Target, a putative NTP binding protein from Legionella: MMQQSLEFKLSNELTFDTVESDYKRLLKAIQDNDTKNFCLDLQHVTECDSAGLALLIEAKRLCKQYDKSLLIHGMSKDIYALAKFGGVEVMINDKQ

Starting nanobody: EVQLVESGGGLVQAGGSLRLSCVASGITIENNQLAWYRQPPGNERDWVATIVDDELFYADSVKGRFTVSRDNAKNTLYLQMNSLEPEDTATYYCWDQDDEIWGQGTLVTVSS

Here is the predicted structure of the unmutated complex.
């Protein structure tokens, strides 16, 4: 079995000011790595706005486009509540 | 009725160990993403550890000291906490992310 996971760390803030840079870094990591399983570790994320939520959705879409899975974990209770308020928790909880 | 019930908290000296249990009833936790969170006094509830399938994830502050595990036959999630420090003092909560259910919490106090 050739299963290995790559942990990708986002910026400490997931906001309008940071999402373009994070997107570019994520896309490059997806393109440059043969691994099938990506994990986003959100434990250091202290702030998230609607642009940040859109980035999480796009991360799932990109991984699916490149035939990769994405697991998102480590959110504080407050960040998860924001994602749920924004209607994106189902996509975030999808382990594929 | 669906619930998660934590137990095993208490007062312990720095350097000590505790094992927390979270017993689920009304649901089966075998295939769920399960986590421990903790809320230090006066602070927000933050992530500690996650178990999903065969993968284990830990907050940086607890890596190497805490171990999350699950016993599917007992429908129970565990957190083994070693080398406890005063900053580990918090109410610890069990979280079933798939069912979006929190436990009631168990208080851990680590004294110097």
């Amino acid at each position: 079995m050739m299963q290995q996971s790559l942990e990708f760390k986002l910026s400490n803030e997931l906001t309008f000011d940071t999402v373009e840079s994070d997107y570019k870094r994520l896309l490059k990591a997806i393109q440059d790595n043969d691994t099938k399983n990506f994990c986003l570790d959100l434990q250091h994320v202290t702030e998230c706005d609607s642009a940040g939520l859109a980035l999480l959705i796009e991360a799932k879409r990109l991984c699916k486009q490149y035939d990769k899975s994405l697991l998102i974990h480590g959110m504080s209770k407050d960040i998860y509540a924001l994602a749920k308020f924004g209607g994106v928790e189902v996509m975030i909880n999808d382990k594929q | 009725e669906v619930q998660l019930v934590e137990s095993g908290g208490g007062l312990v000296q720095a350097g000590g160990s505790l094992r927390l249990s979270c017993v689920a009833s009304g649901i089966t936790i075998e295939n769920n993403q399960l986590a421990w969170y903790r809320q230090p006094p006066g602070n927000e509830r933050d992530w500690v550890a996650t178990i999903v399938d065969d993968e284990l994830f830990y907050a940086d502050s607890v890596k190497g000291r805490f171990t999350v595990s699950r016993d599917n036959a007992k429908n129970t999630l565990y957190l083994q906490m070693n080398s406890l420090e005063p900053e580990d003092t918090a109410t610890y909560y069990c979280w079933d992310q798939d069912d979006e259910i929190w436990g009631q919490g168990t208080l851990v106090t680590v004294s110097s």

The site on the target combines strand residues, notably L71 to H73, the loop from G74 to S76, and helical residues including K77, Y80, K84 and N93. The target's Q43, H44 and K95 contribute from other loops. Both chains are numbered sequentially, so the nanobody's positions follow no antibody numbering scheme. All structures here are computed, and the effect of each substitution is inferred from those predictions, with nothing measured.

The nanobody starts with its CDR2 against the target's L71 and H73, and its CDR3 against Y80, K84, N93 and K95. Its framework covers the target's H73 to K77 and reaches K9, Q43 and H44. Each mutant is made from, and compared with, the best design so far: the incumbent.

## Mutant 1: D54G

D54G, in the nanobody's CDR2, is predicted to bind worse. The aspartate has no stable contact with the target, and the mutant cannot be placed reliably, so contacts offer no explanation. Glycine allows a backbone more freedom, which may loosen the loop.

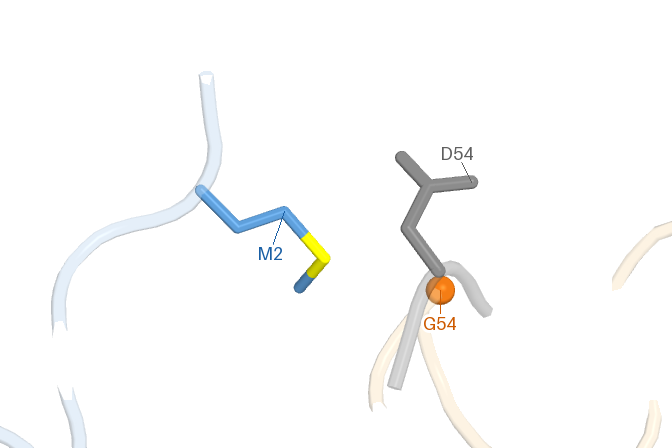
D54G near the target's M2, with the old side chain in gray, the new one in orange and target residues in blue. Throughout, dashed lines are the polar contacts of just the one model drawn; only those that persist from model to model count as bonds in the text.

## Mutant 2: F57L

Predicted binding weakens with F57L. In the incumbent, this CDR2 phenylalanine rests against the target's C39, L71 and H73. Leucine is also hydrophobic but smaller, and might cover that patch less well in these surroundings, though the mutant's position is too uncertain to tell.

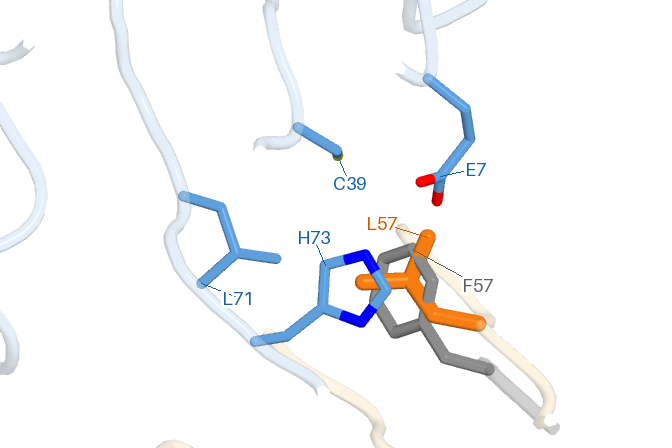
F57L beside the target's E7, C39, L71 and H73.

## Mutant 3: D53N

D53N is also predicted to bind worse. It removes a negative charge from CDR2 while keeping nearly the same shape. The nanobody's D53 has no regular partner on the target and the mutant has no well-defined placement, leaving the loss unexplained.

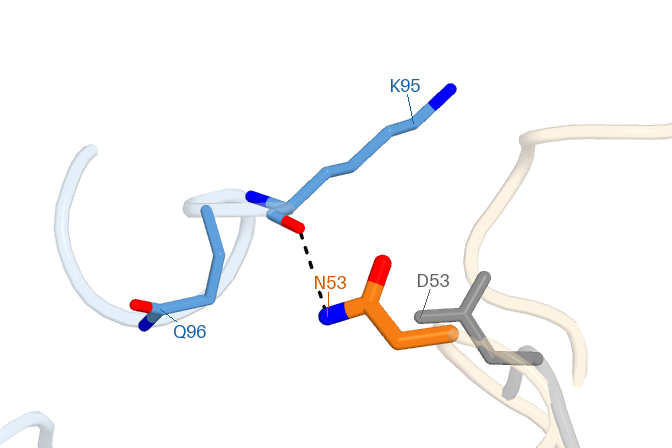
D53N with the target's K95 and Q96.

## Mutant 4: Y58F

Y58F lowers predicted binding. This CDR2 tyrosine only grazes the target's Q43, and phenylalanine lacks just its hydroxyl. That marginal contact hardly accounts for the result, and no dependable model of the new complex emerges.

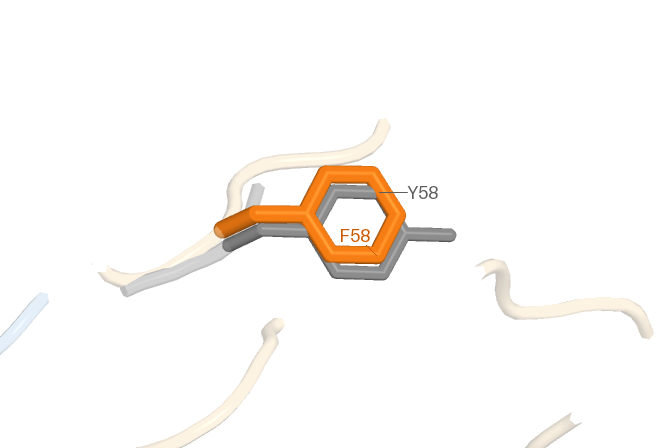
Y58F, with no target residue close enough to be drawn.

## Mutant 5: Q33S

With Q33S, the nanobody is predicted to bind far worse. Q33, in CDR1, lightly brushes the target's L71, I72, H73 and K95. The mutant's orientation is unresolved, but one plausible reading is that serine is too short to occupy the space beside them.

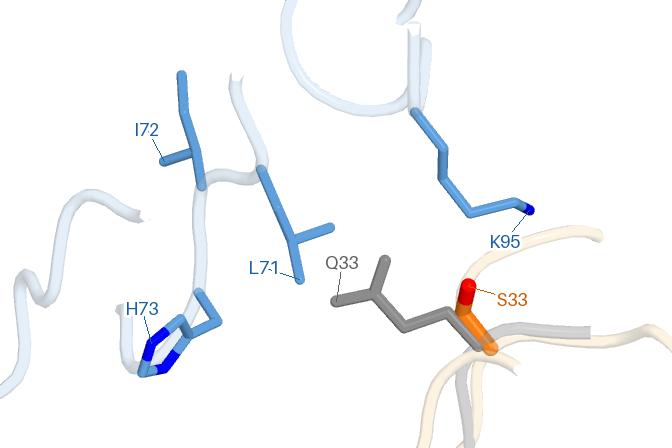
Q33S laid onto the incumbent's pose, with the target's L71, I72, H73 and K95.

## Mutant 6: D54G/E55R

The CDR2 pair D54G/E55R is predicted to bind worse. It replaces E55, which hydrogen bonds to the target's S5, with a longer residue of opposite charge. No trustworthy arrangement shows where the arginine goes. Since D54G is unfavorable by itself, this result says little about R55.

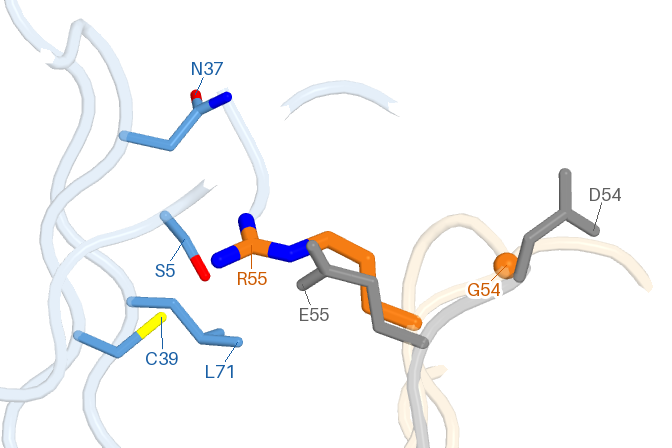
D54G/E55R near the target's S5, N37, C39 and L71.

## Mutant 7: F57Y

F57Y brings a large drop in predicted binding. Tyrosine keeps the ring that lies against the target's C39, L71 and H73, but adds a hydroxyl. The extra length or polarity may fit this largely nonpolar patch poorly, although the model is too unsure to show a clash.

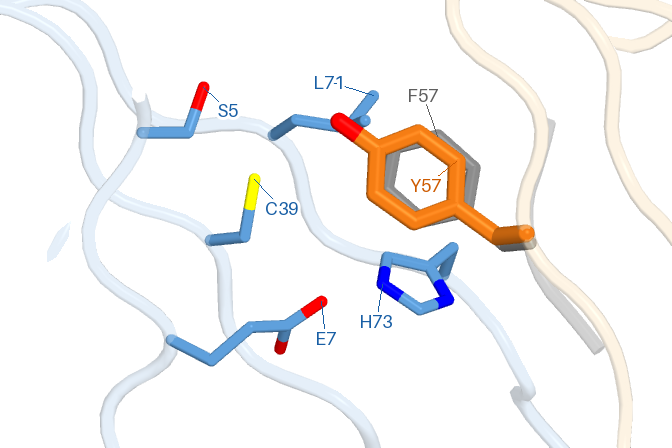
F57Y with the target's S5, E7, C39, L71 and H73.

## Mutant 8: A59G/W95E

A59G/W95E is predicted to bind worse. The nanobody's A59, in CDR2, makes only glancing contact with the target's Q43, while its W95, in CDR3, leans on the target's Y80. Glutamate would be a poor substitute for that broad aromatic surface. However, the new contacts are unknown, and the glycine could share the blame.

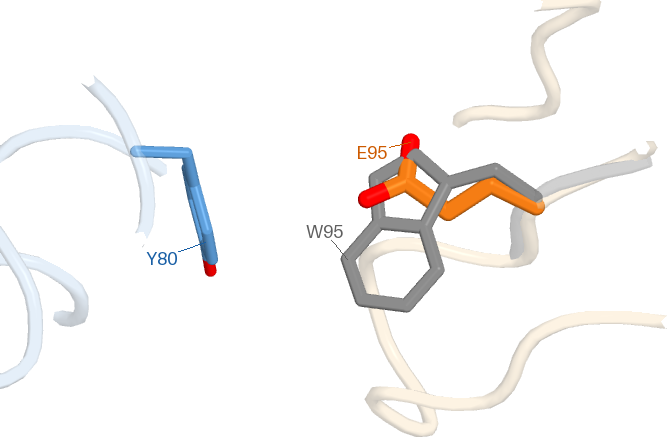
W95E, from A59G/W95E, laid onto the incumbent's pose beside the target's Y80.

## Mutant 9: F57D/Y58A

Predicted binding falls sharply with F57D/Y58A, which strips two neighboring rings from CDR2. Aspartate puts a charge where phenylalanine meets the target's C39, L71 and H73, and alanine removes most of the side chain near its Q43. Burying a charge is usually costly, but the mutant finds no convincing fit and the two effects cannot be separated.

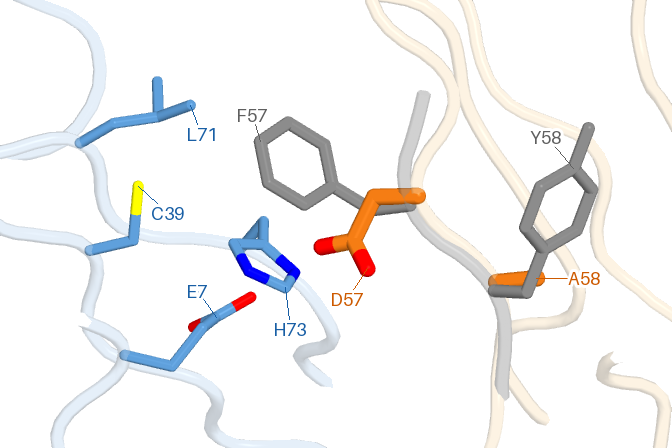
F57D/Y58A laid onto the incumbent's pose, with the target's E7, C39, L71 and H73.

## Mutant 10: E30S/E55D

E30S/E55D is predicted to bind much worse. E30, in CDR1, has no lasting contact with the target. At nanobody position 55, aspartate keeps the charge but is one carbon shorter, so it may fall short of the target's S5. With two substitutions and an uncertain complex, that remains a guess.

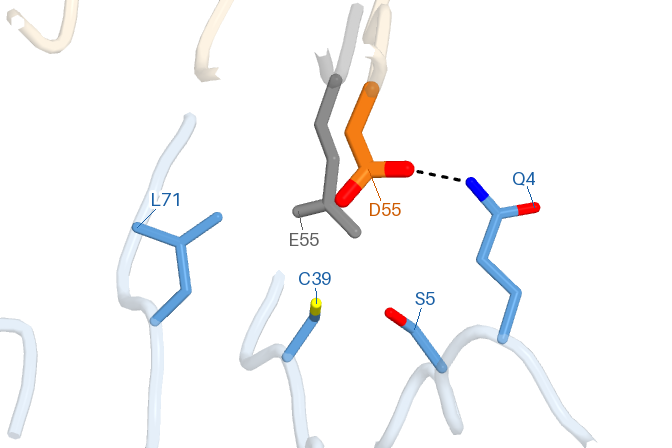
E55D, from E30S/E55D, with the target's Q4, S5, C39 and L71.

## Mutant 11: Q33Y/E100L

For Q33Y/E100L, the prediction is far worse binding. In CDR3, E100 hydrogen bonds to the target's Y80 and forms a salt bridge with its K84, while sitting near the like charge of its E89. Leucine would relieve that repulsion but can make neither bond. Tyrosine meanwhile adds a bulky ring near the target's L71 to H73. The mutant cannot be positioned with confidence, and either change could be responsible.

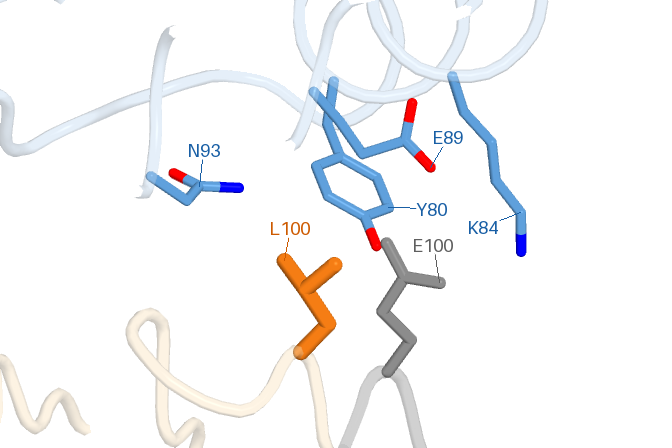
E100L, from Q33Y/E100L, with the target's Y80, K84, E89 and N93.

## Mutant 12: Y58I/Q97L

Y58I/Q97L is predicted to bind far worse as well. Q97, in CDR3, lies against the target's Y80 and N93 and hydrogen bonds to the latter, which a leucine side chain cannot do. Isoleucine replaces the ring that skims the target's Q43 with a branched side chain. The prediction settles on no clear complex, and neither substitution is isolated.

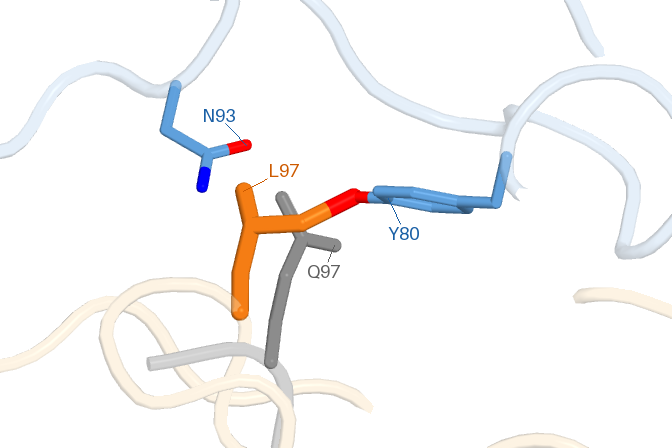
Q97L, from Y58I/Q97L, beside the target's Y80 and N93.

## Mutant 13: Q33V/Q97F

Q33V/Q97F causes a steep loss of predicted binding. Two polar glutamines become hydrophobic: valine offers less reach toward the target's L71 to H73, and phenylalanine has no amide for its N93. Again the placement is unreliable. Both replacements of the nanobody's Q97 are consistent with that hydrogen bond mattering, but each comes with a second substitution.

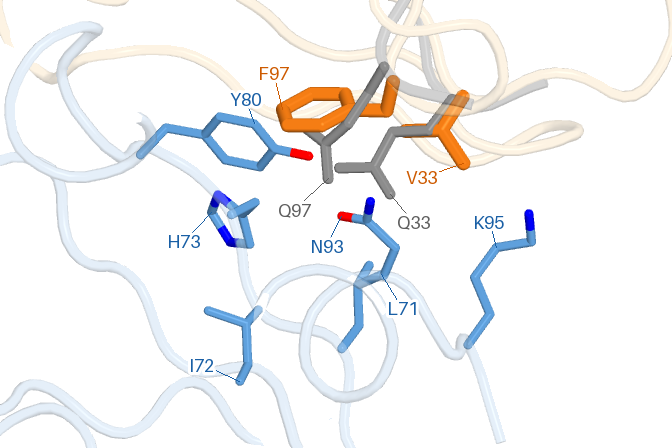
Q33V/Q97F laid onto the incumbent's pose, with the target's L71, I72, H73, Y80, N93 and K95.

## Mutant 14: E55R/F57L

E55R/F57L is predicted to bind far better, and it becomes the incumbent. Nanobody position 55 trades its hydrogen bond to the target's S5 for packing against L71. L57 keeps contact with the target's L71 and H73 but gives up C39. Elsewhere, the nanobody's D60 gains a hydrogen bond to the target's Q43 and moves near the like charge of D41, while its E100 no longer sits close to the target's E89.

F57L alone is predicted to bind worse, as is E55R alongside D54G, so context matters. Arginine has a long hydrocarbon stem beneath its charged tip, and that stem may supply packing that the smaller leucine cannot provide alone. E55R is never tried by itself, so whether it needs the leucine is unknown.

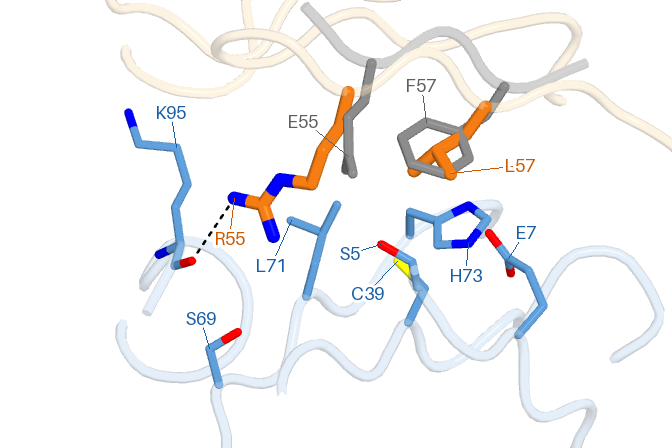
E55R/F57L with the target's S5, E7, C39, S69, L71, H73 and K95.

## Mutant 15: E100Q

E100Q, made on the new incumbent, is predicted to bind far worse. The glutamate hydrogen bonds to the target's Y80 and both packs against and forms a salt bridge with its K84. Glutamine has a similar size and can still hydrogen bond, but has no charge. Although the mutant yields no reliable structure, this single substitution suggests that the salt bridge is important, in keeping with the mutant containing E100L.

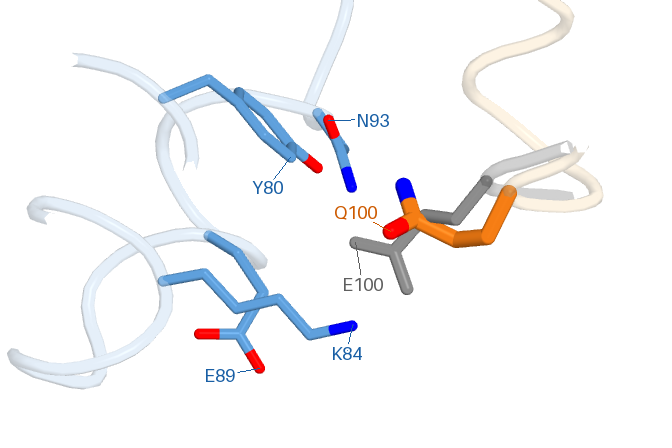
E100Q laid onto the incumbent's pose, with the target's Y80, K84, E89 and N93.

## Mutant 16: Q33R

Q33R is predicted to bind better, and it is carried forward. Where glutamine only brushes the target's L71, I72 and K95, arginine hydrogen bonds to the backbone of I72 and I92. Its length and multiple hydrogen bond donors probably let it reach two backbone carbonyls at once. Serine, valine and tyrosine lack that combination, though they were tried on the starting design, the latter two with other substitutions.

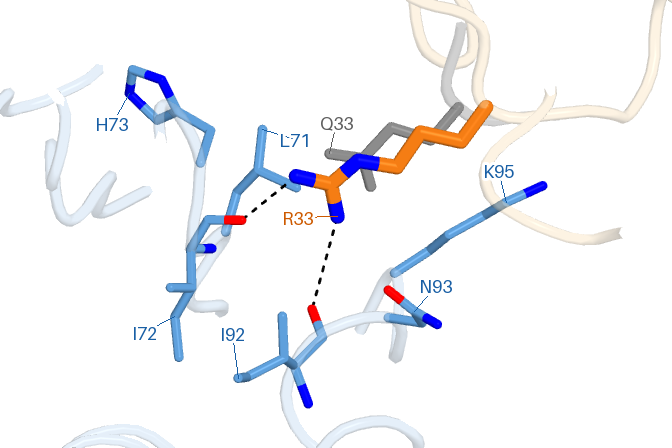
Q33R with the target's L71, I72, H73, I92, N93 and K95.

## What this target wants

The best design overall carries Q33R/E55R/F57L. It has a confidently modelled interface and is predicted to bind far better than the starting nanobody.

Final nanobody: EVQLVESGGGLVQAGGSLRLSCVASGITIENNRLAWYRQPPGNERDWVATIVDDRLLYADSVKGRFTVSRDNAKNTLYLQMNSLEPEDTATYYCWDQDDEIWGQGTLVTVSS

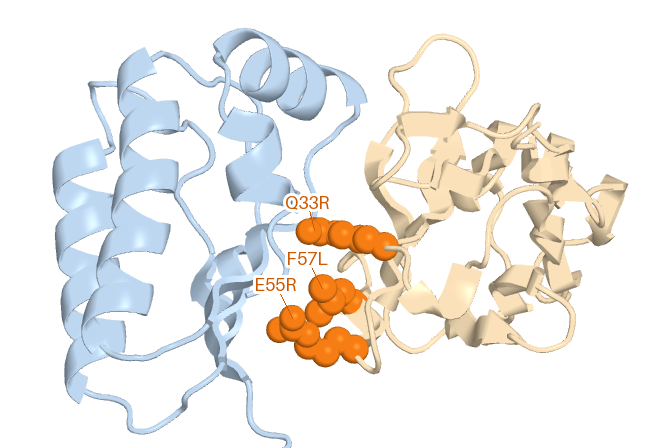
The final complex, with the target in pale blue, the nanobody in pale orange and the side chains that differ from the start as orange spheres.

The predictions favor a long hydrogen bond donor at nanobody position 33, reaching the backbone of the target's I72 and I92, and a negative charge at position 100, facing its K84 and Y80. In CDR2 they favor R55 and L57 together, which in the final model rest on the target's L71 and H73 respectively. An aromatic W95 against the target's Y80 and a polar Q97 against its N93 also look worth keeping, though that evidence comes only from double mutants.

Other contacts persist without being tested. The nanobody's Y37 and R45 hydrogen bond to the backbone of the target's M75 and K77, its W47 covers Q43, H73 and G74, and its W102 lies against K77. The nanobody's D60 and D98 form salt bridges with the target's K9 and K95.

The predictions argue against neutralizing the nanobody's E100, shortening position 33 to serine, or giving position 57 a hydroxyl and probably a charge. Even D53, D54 and Y58, with little or no target contact, prove poor places for the changes tried. And a substitution that lowers predicted binding alone, as F57L does, may still belong in a favorable pair.